User: The target is the ubiquitin-related modifier 1 homolog from Heterotrichida.

Target sequence: MIQVFVDFSGGLEDLFGRQKELQLNIEEMSLRQLVFHLKDKHLQMKPELFVTGDGLRPGIIVLVNDTDWELIGKDLYQVQGQDRISFISTLHGG

Starting minibinder: SPEARERELRRFFRRYLLRRLRRRAGLPPVEEEADFLTMADVERLVDEMVKDPEERRRVVKEAAEEAAEEQRREQ

Computed backbone of the complex, before any changes:
Amino acid sequence: MIQVFVDFSGGLEDLFGRQKELQLNIEEMSLRQLVFHLKDKHLQMKPELFVTGDGLRPGIIVLVNDTDWELIGKDLYQVQGQDRISFISTLHGG
Amino acid sequence: SPEARERELRRFFRRYLLRRLRRRAGLPPVEEEADFLTMADVERLVDEMVKDPEERRRVVKEAAEEAAEEQRREQ
Repeated sequence: MIQVFVDFSGGLEDLFGRQKELQLNIEEMSLRQLVFHLKDKHLQMKPELFVTGDGLRPGIIVLVNDTDWELIGKDLYQVQGQDRISFISTLHGG
Repeated sequence: SPEARERELRRFFRRYLLRRLRRRAGLPPVEEEADFLTMADVERLVDEMVKDPEERRRVVKEAAEEAAEEQRREQ
């Protein structure tokens, strides 16, 4: 088990029951697996605003310890203990 | 396309990061800098110029929020 910290902003927190921050104890996993863990265990509504197809909705910025996930392998990044993972987007109402 | 929107979002993100760095240094913004620097370049500058971890977190996160909001307004 590793401990990680997840936060949401830009309106994404509304999808998670107004939980702005989560402290999680999880098995070792990739960031892709973490996204689906959040969808399956913590997401409360409108899953299409968080995941689409087989991954995170495009237009969500993901930071790992303040580094854009694009720079560290995106969904293939292996989550480390004490990582801080931020999901940032505006909820587009259409 | 989704790829074009991702590039646009990252360009906005770089723009807002650079704007914040210049404001901290007491300098006016240079908007075209985002066109000449990679995301890795900009993150390196943030690391060099913002040493306090909590302030760095705020700078990066606020710039990301502004980028997402600007992209929403462009739709």

Model: Every structure and outcome here reflects a computed prediction of the interface rather than an experiment.

User: What does Glu6→Arg/Arg57→Ala do to the starting binder?

Model: Predicted affinity falls sharply, so the start remains the reference. In helix 1, Glu6 hydrogen-bonds to the target's Gly59 backbone, whereas arginine only rests against Pro58. In helix 4, Arg57 forms a salt bridge with the target's Asp7 and lies against Asp66 and Arg84, while alanine just grazes Asp66. Either loss could be responsible.

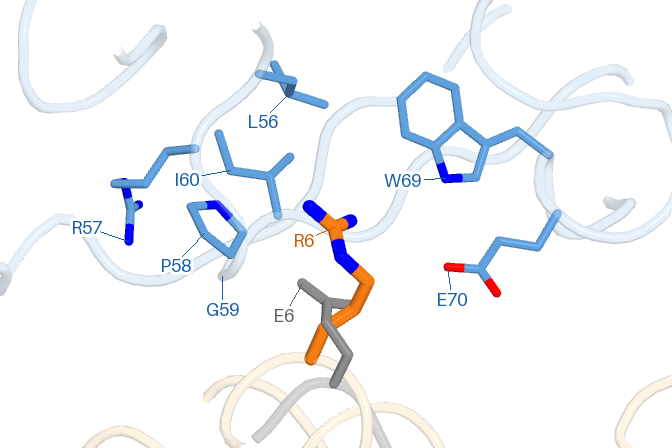
Glu6→Arg near the target's Pro58 and Gly59, with the old side chain gray, the new one orange and target residues blue. Throughout, dashed lines are the polar contacts of just the one model drawn; a bond that most other predictions lack is treated as absent in the text.

User: What about Phe13→Leu/Met39→Phe?

Model: This is expected to be a much weaker binder. In the reference, Phe13 in helix 1 covers the target's hydrophobic Ile61 and Leu63, and Met39 in helix 3 meets its Leu71. The variant cannot be placed reliably on the target, so there are no new contacts to explain the drop.

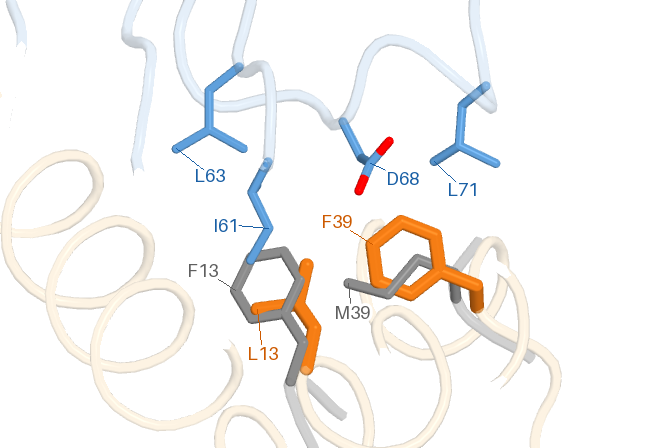
Phe13→Leu/Met39→Phe with the target's Ile61, Leu63 and Leu71.

User: Next is Glu43→His/Met49→Gln, both in helix 3.

Model: Predicted binding is improved, and this becomes the reference. Glu43 hydrogen-bonds to the target's Asp68 backbone but brings a negative charge close to that acidic residue. Histidine keeps this bond and the contacts with Thr67 and Leu71, removes the repulsion and also bonds to the Asp66 backbone. Position 49 makes no lasting contact either way, so His43 is the likelier cause, though it is not tested alone.

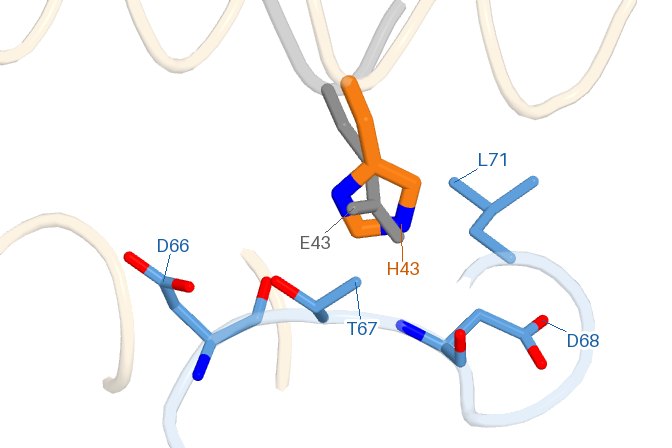
Glu43→His beside the target's Asp66, Thr67, Asp68 and Leu71.

User: How does Leu9→Met/Glu69→Asn compare?

Model: It scores below the reference. Leu9 in helix 1 fits against the target's Gly59 and Ile61, but methionine keeps only Ile61. In helix 4, Asn69 hydrogen-bonds to the target's Thr90, which glutamate only brushes, while the binder's Lys61 loses Leu63. The new bond apparently does not make up for looser packing.

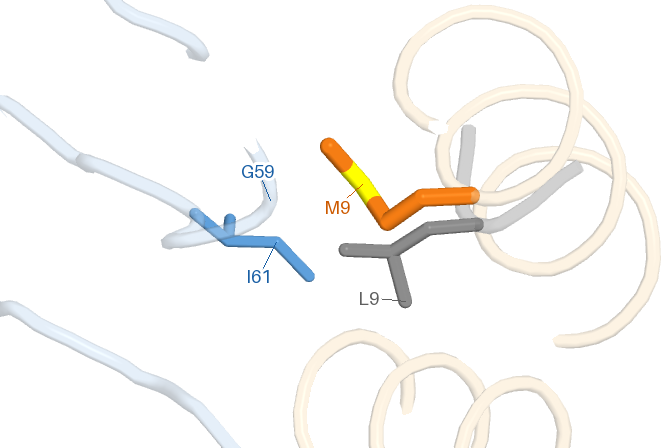
Leu9→Met next to the target's Gly59 and Ile61.

User: And Ala40→Glu/Ala68→Gly?

Model: The predicted effect is negative. Position 40 in helix 3 hardly reaches the target's Leu71 with either side chain. In helix 4, Ala68 sits against the target's Ser89, while glycine merely skims Thr90. Glycine also tends to destabilize helices, which may add to the cost.

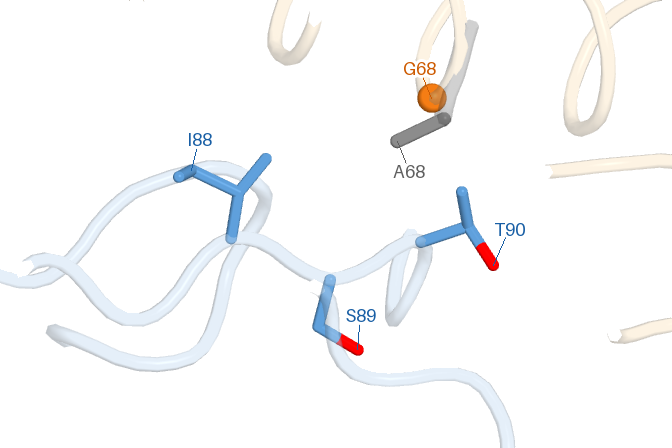
Ala68→Gly opposite the target's Ile88, Ser89 and Thr90.

User: What happens with Arg57→Lys/Glu69→Ala in helix 4?

Model: Predicted binding is about the same, and the reference stays. Lysine retains arginine's contacts with the target's Asn65 and Asp66, giving up both the contact with Arg84 and the repulsion from it. Ala69 loses only a faint touch on Thr90. Another long, positive side chain seems acceptable at 57.

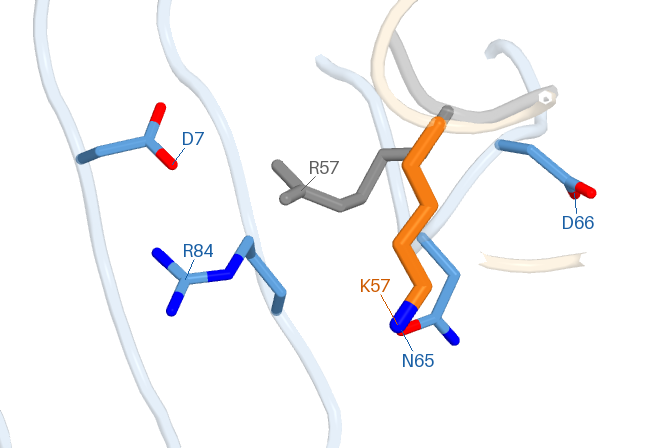
Arg57→Lys among the target's Asp7, Asn65, Asp66 and Arg84.

User: The next round has Pro2→Arg/Ala68→Val.

Model: Predicted affinity rises, making this the new reference. Where Ala68 meets only the target's Ser89, valine also reaches Ile61, Ile88 and Thr90, plausibly filling space beside a hydrophobic surface. At the start of helix 1, Arg2 reaches the target's Pro58, which proline does not. The binder's Ala40 also settles against Leu71, though its Lys61 leaves Leu63. Both mutations may contribute.

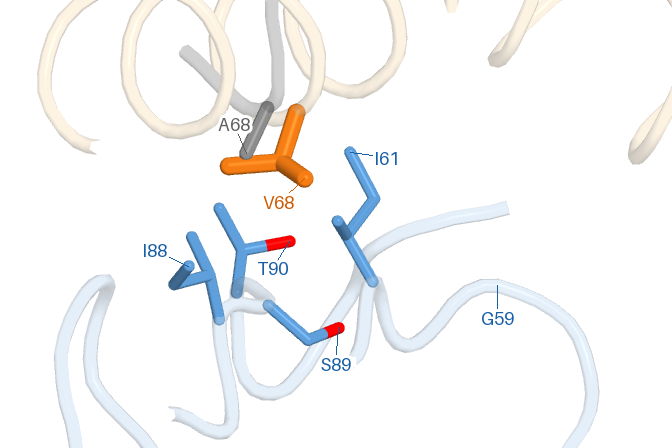
Ala68→Val with the target's Ile61, Ile88, Ser89 and Thr90.

User: How does Leu9→Phe/Ala67→Ser fare?

Model: It scores far below the reference. Phe9 keeps the target's Ile61 but trades Gly59 for Thr90, and Ser67 in helix 4 loses alanine's light touch on Ile61. The binder's Phe13 and Ala64 also come away from Ile61, suggesting that the larger ring disturbs the fit around this central residue.

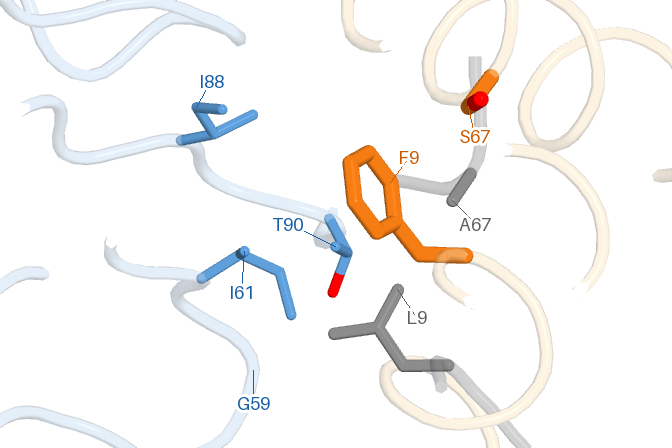
Leu9→Phe/Ala67→Ser around the target's Gly59, Ile61 and Thr90.

User: What about Met39→Ala/His43→Asp, in helix 3?

Model: The predicted effect is negative. Ala39 scarcely reaches the target's Leu71, which methionine covers. Asp43 still touches Leu71 but loses Thr67 and histidine's bonds to the Asp66 and Asp68 backbone. A short, negative side chain probably suits this acidic loop poorly, even though the binder's Arg56 picks up a bond to the Asp66 backbone.

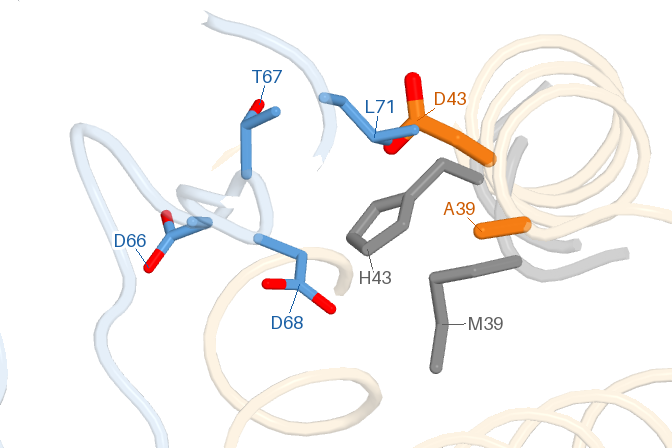
Met39→Ala/His43→Asp facing the target's Asp66, Asp68 and Leu71.

User: And Phe13→Trp/Thr38→Ser?

Model: This is expected to be a stronger binder, and it takes over as the reference. Trp13 meets the same target residues as phenylalanine, Ile61, Leu63 and Asp68, perhaps covering them more fully with its larger ring. Position 38, in a loop, stays clear of the target. Elsewhere, the binder's Arg57 gains a hydrogen bond to Ser86, and its Lys61 meets Leu63 and Ser86. The two mutations' shares cannot be separated.

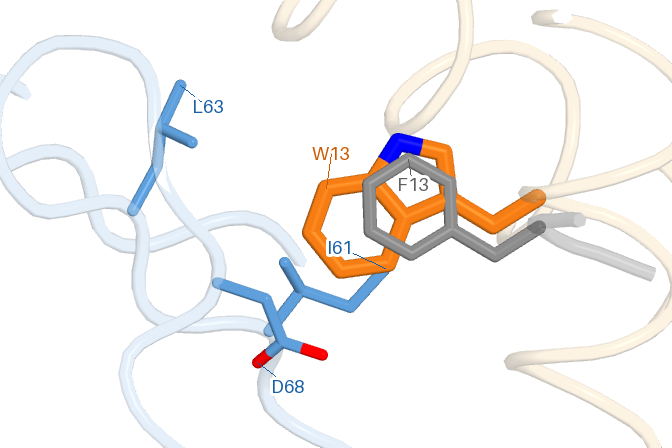
Phe13→Trp over the target's Ile61, Leu63 and Asp68.

User: What does Trp13→Phe/Met39→Lys do?

Model: Predicted binding is reduced. Phe13 holds the target's Ile61 and Leu63 but loses Asp68. Lys39 keeps methionine's contacts with Asp68 and Leu71 and adds salt bridges to Asp68 and Glu70. However, the binder's Arg10 loses its own bridge to Asp68, and Glu6 its bond to Gly59, so the new pairing may partly displace existing interactions.

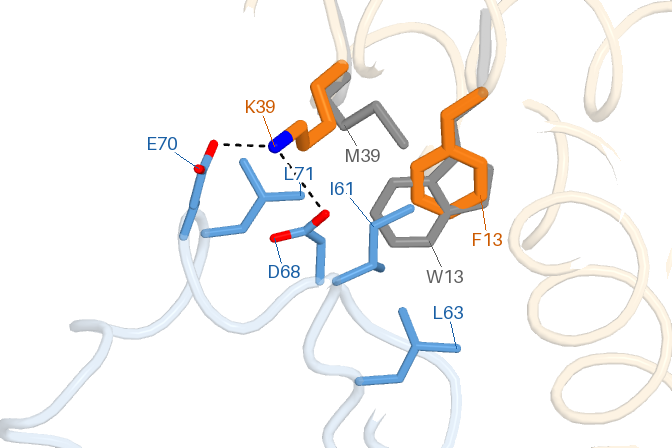
Trp13→Phe/Met39→Lys near the target's Ile61, Leu63, Asp68, Glu70 and Leu71.

User: Next comes Glu6→Asn/Val68→Leu.

Model: Predicted affinity falls. Asn6 hydrogen-bonds to the target's Glu70 instead of repelling it, but gives up Pro58 and the Gly59 backbone bond. Leu68 reaches the same target residues as valine, so its extra bulk adds no partner. The binder's Leu9 also loses Gly59, and His43 its bond to Asp66, hinting at a small shift in how the binder sits.

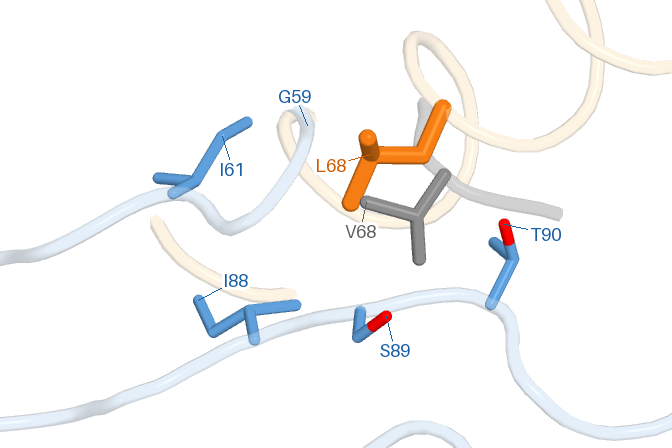
Val68→Leu beside the target's Ile61, Ile88, Ser89 and Thr90.

User: How about Val42→Leu/His43→Asp?

Model: The predicted effect is strongly negative. Position 42 in helix 3 stays off the target with either residue. Asp43 again loses the backbone bonds to the target's Asp66 and Asp68, keeping only Leu71, and the binder's Met39 and Ala40 lose their hold on Leu71. Both rounds with Asp43 point to histidine's importance, although Leu42 could also disturb the binder's own packing.

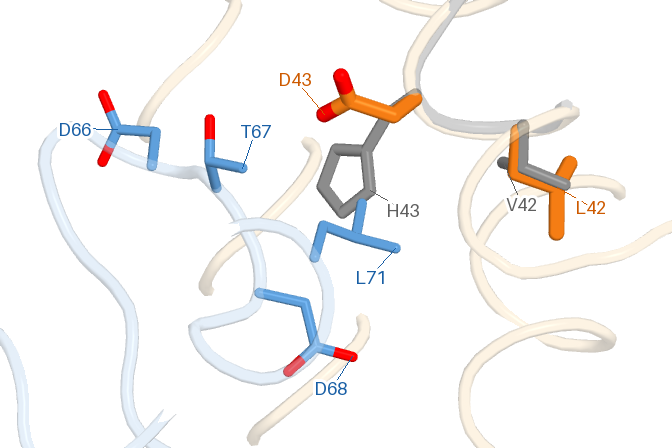
Val42→Leu/His43→Asp by the target's Asp66, Thr67, Asp68 and Leu71.

User: What of Arg2→Ser/Arg10→Asp, both in helix 1?

Model: Predicted binding is essentially unchanged, so the reference stands. Ser2 only brushes the target's Pro58. Asp10 replaces arginine's salt bridges to Asp68 and Glu70 with a repulsion from Asp68, and the binder's Trp13 and Met39 lose Leu63 and Leu71, respectively. The contacts don't explain why this is tolerated, but neither arginine appears essential.

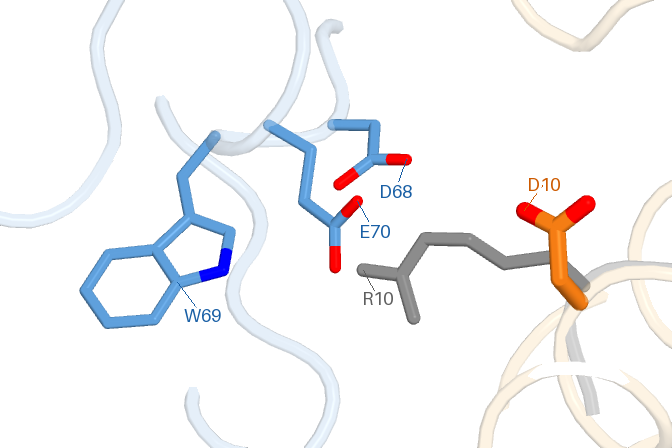
Arg10→Asp near the target's Asp68, Trp69 and Glu70.

User: And Arg2→Val/Met39→Lys?

Model: Predicted affinity drops steeply. Val2 loses the target's Pro58. Lys39 again bridges to Asp68 and Glu70, while the neighboring His43 loses its contact and backbone bond with Asp68. Since serine is tolerated at position 2, lysine is the likelier culprit, perhaps because it competes for Asp68.

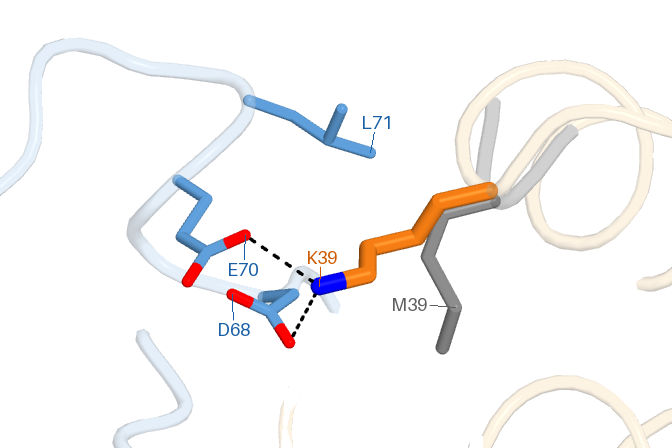
Met39→Lys with the target's Asp68, Glu70 and Leu71.

User: What happens with His43→Tyr/Ala64→Gln?

Model: This is expected to be a far weaker binder. In the reference, His43 bonds to the target's acidic loop, and Ala64 in helix 4 nestles against the target's Ile61 and Ile88. Both replacements are larger and might crowd the interface, but no dependable binding arrangement emerges to confirm that.

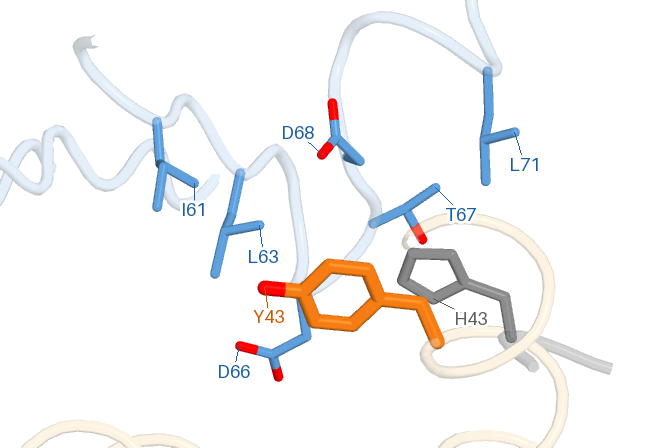
His43→Tyr with the target's Asp66, Thr67, Asp68 and Leu71.

User: Which design comes out best overall?

Model: The one from the Phe13→Trp/Thr38→Ser round, which also carries Glu43→His/Met49→Gln and Pro2→Arg/Ala68→Val. Its predicted binding is far better than the start's, and its interface is modelled with confidence.

Its sequence: SREARERELRRFWRRYLLRRLRRRAGLPPVEEEADFLSMADVHRLVDEQVKDPEERRRVVKEAAEEAVEEQRREQ

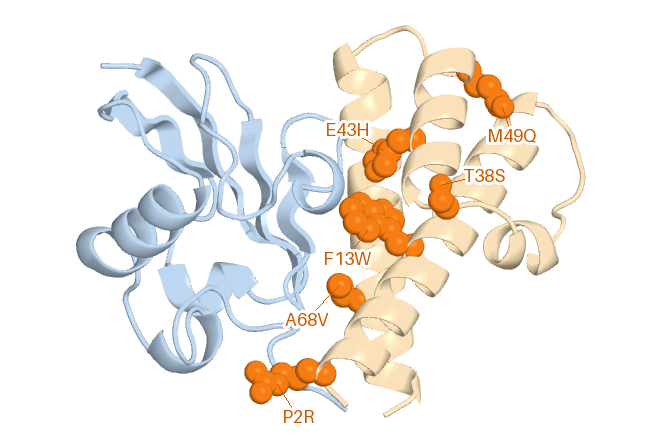
The final complex, with the target pale blue, the binder pale orange and side chains that differ from the start as orange spheres.

User: So what does this target want from a binder?

Model: The predictions favor closely fitted hydrophobic side chains over the target's Ile61, Leu63 and Ile88: leucine at binder position 9, tryptophan at 13, alanine at 64 and valine at 68. Along the target's stretch from Asp66 to Leu71, they favor histidine at 43 for backbone hydrogen bonds, and methionine at 39 against Leu71. They also favor keeping Glu6 for its bond to the target's Gly59, and a long, positive residue at 57 near Asp66. Binder positions 2, 10 and 69 look more forgiving.

The predictions disfavor acidic residues at 43, lysine at 39, glycine at 68 and extra bulk at 9 or 64, although all of this comes from paired mutations. On this target, a new salt bridge appears to be worth less than preserving the snug packing and backbone bonds around it.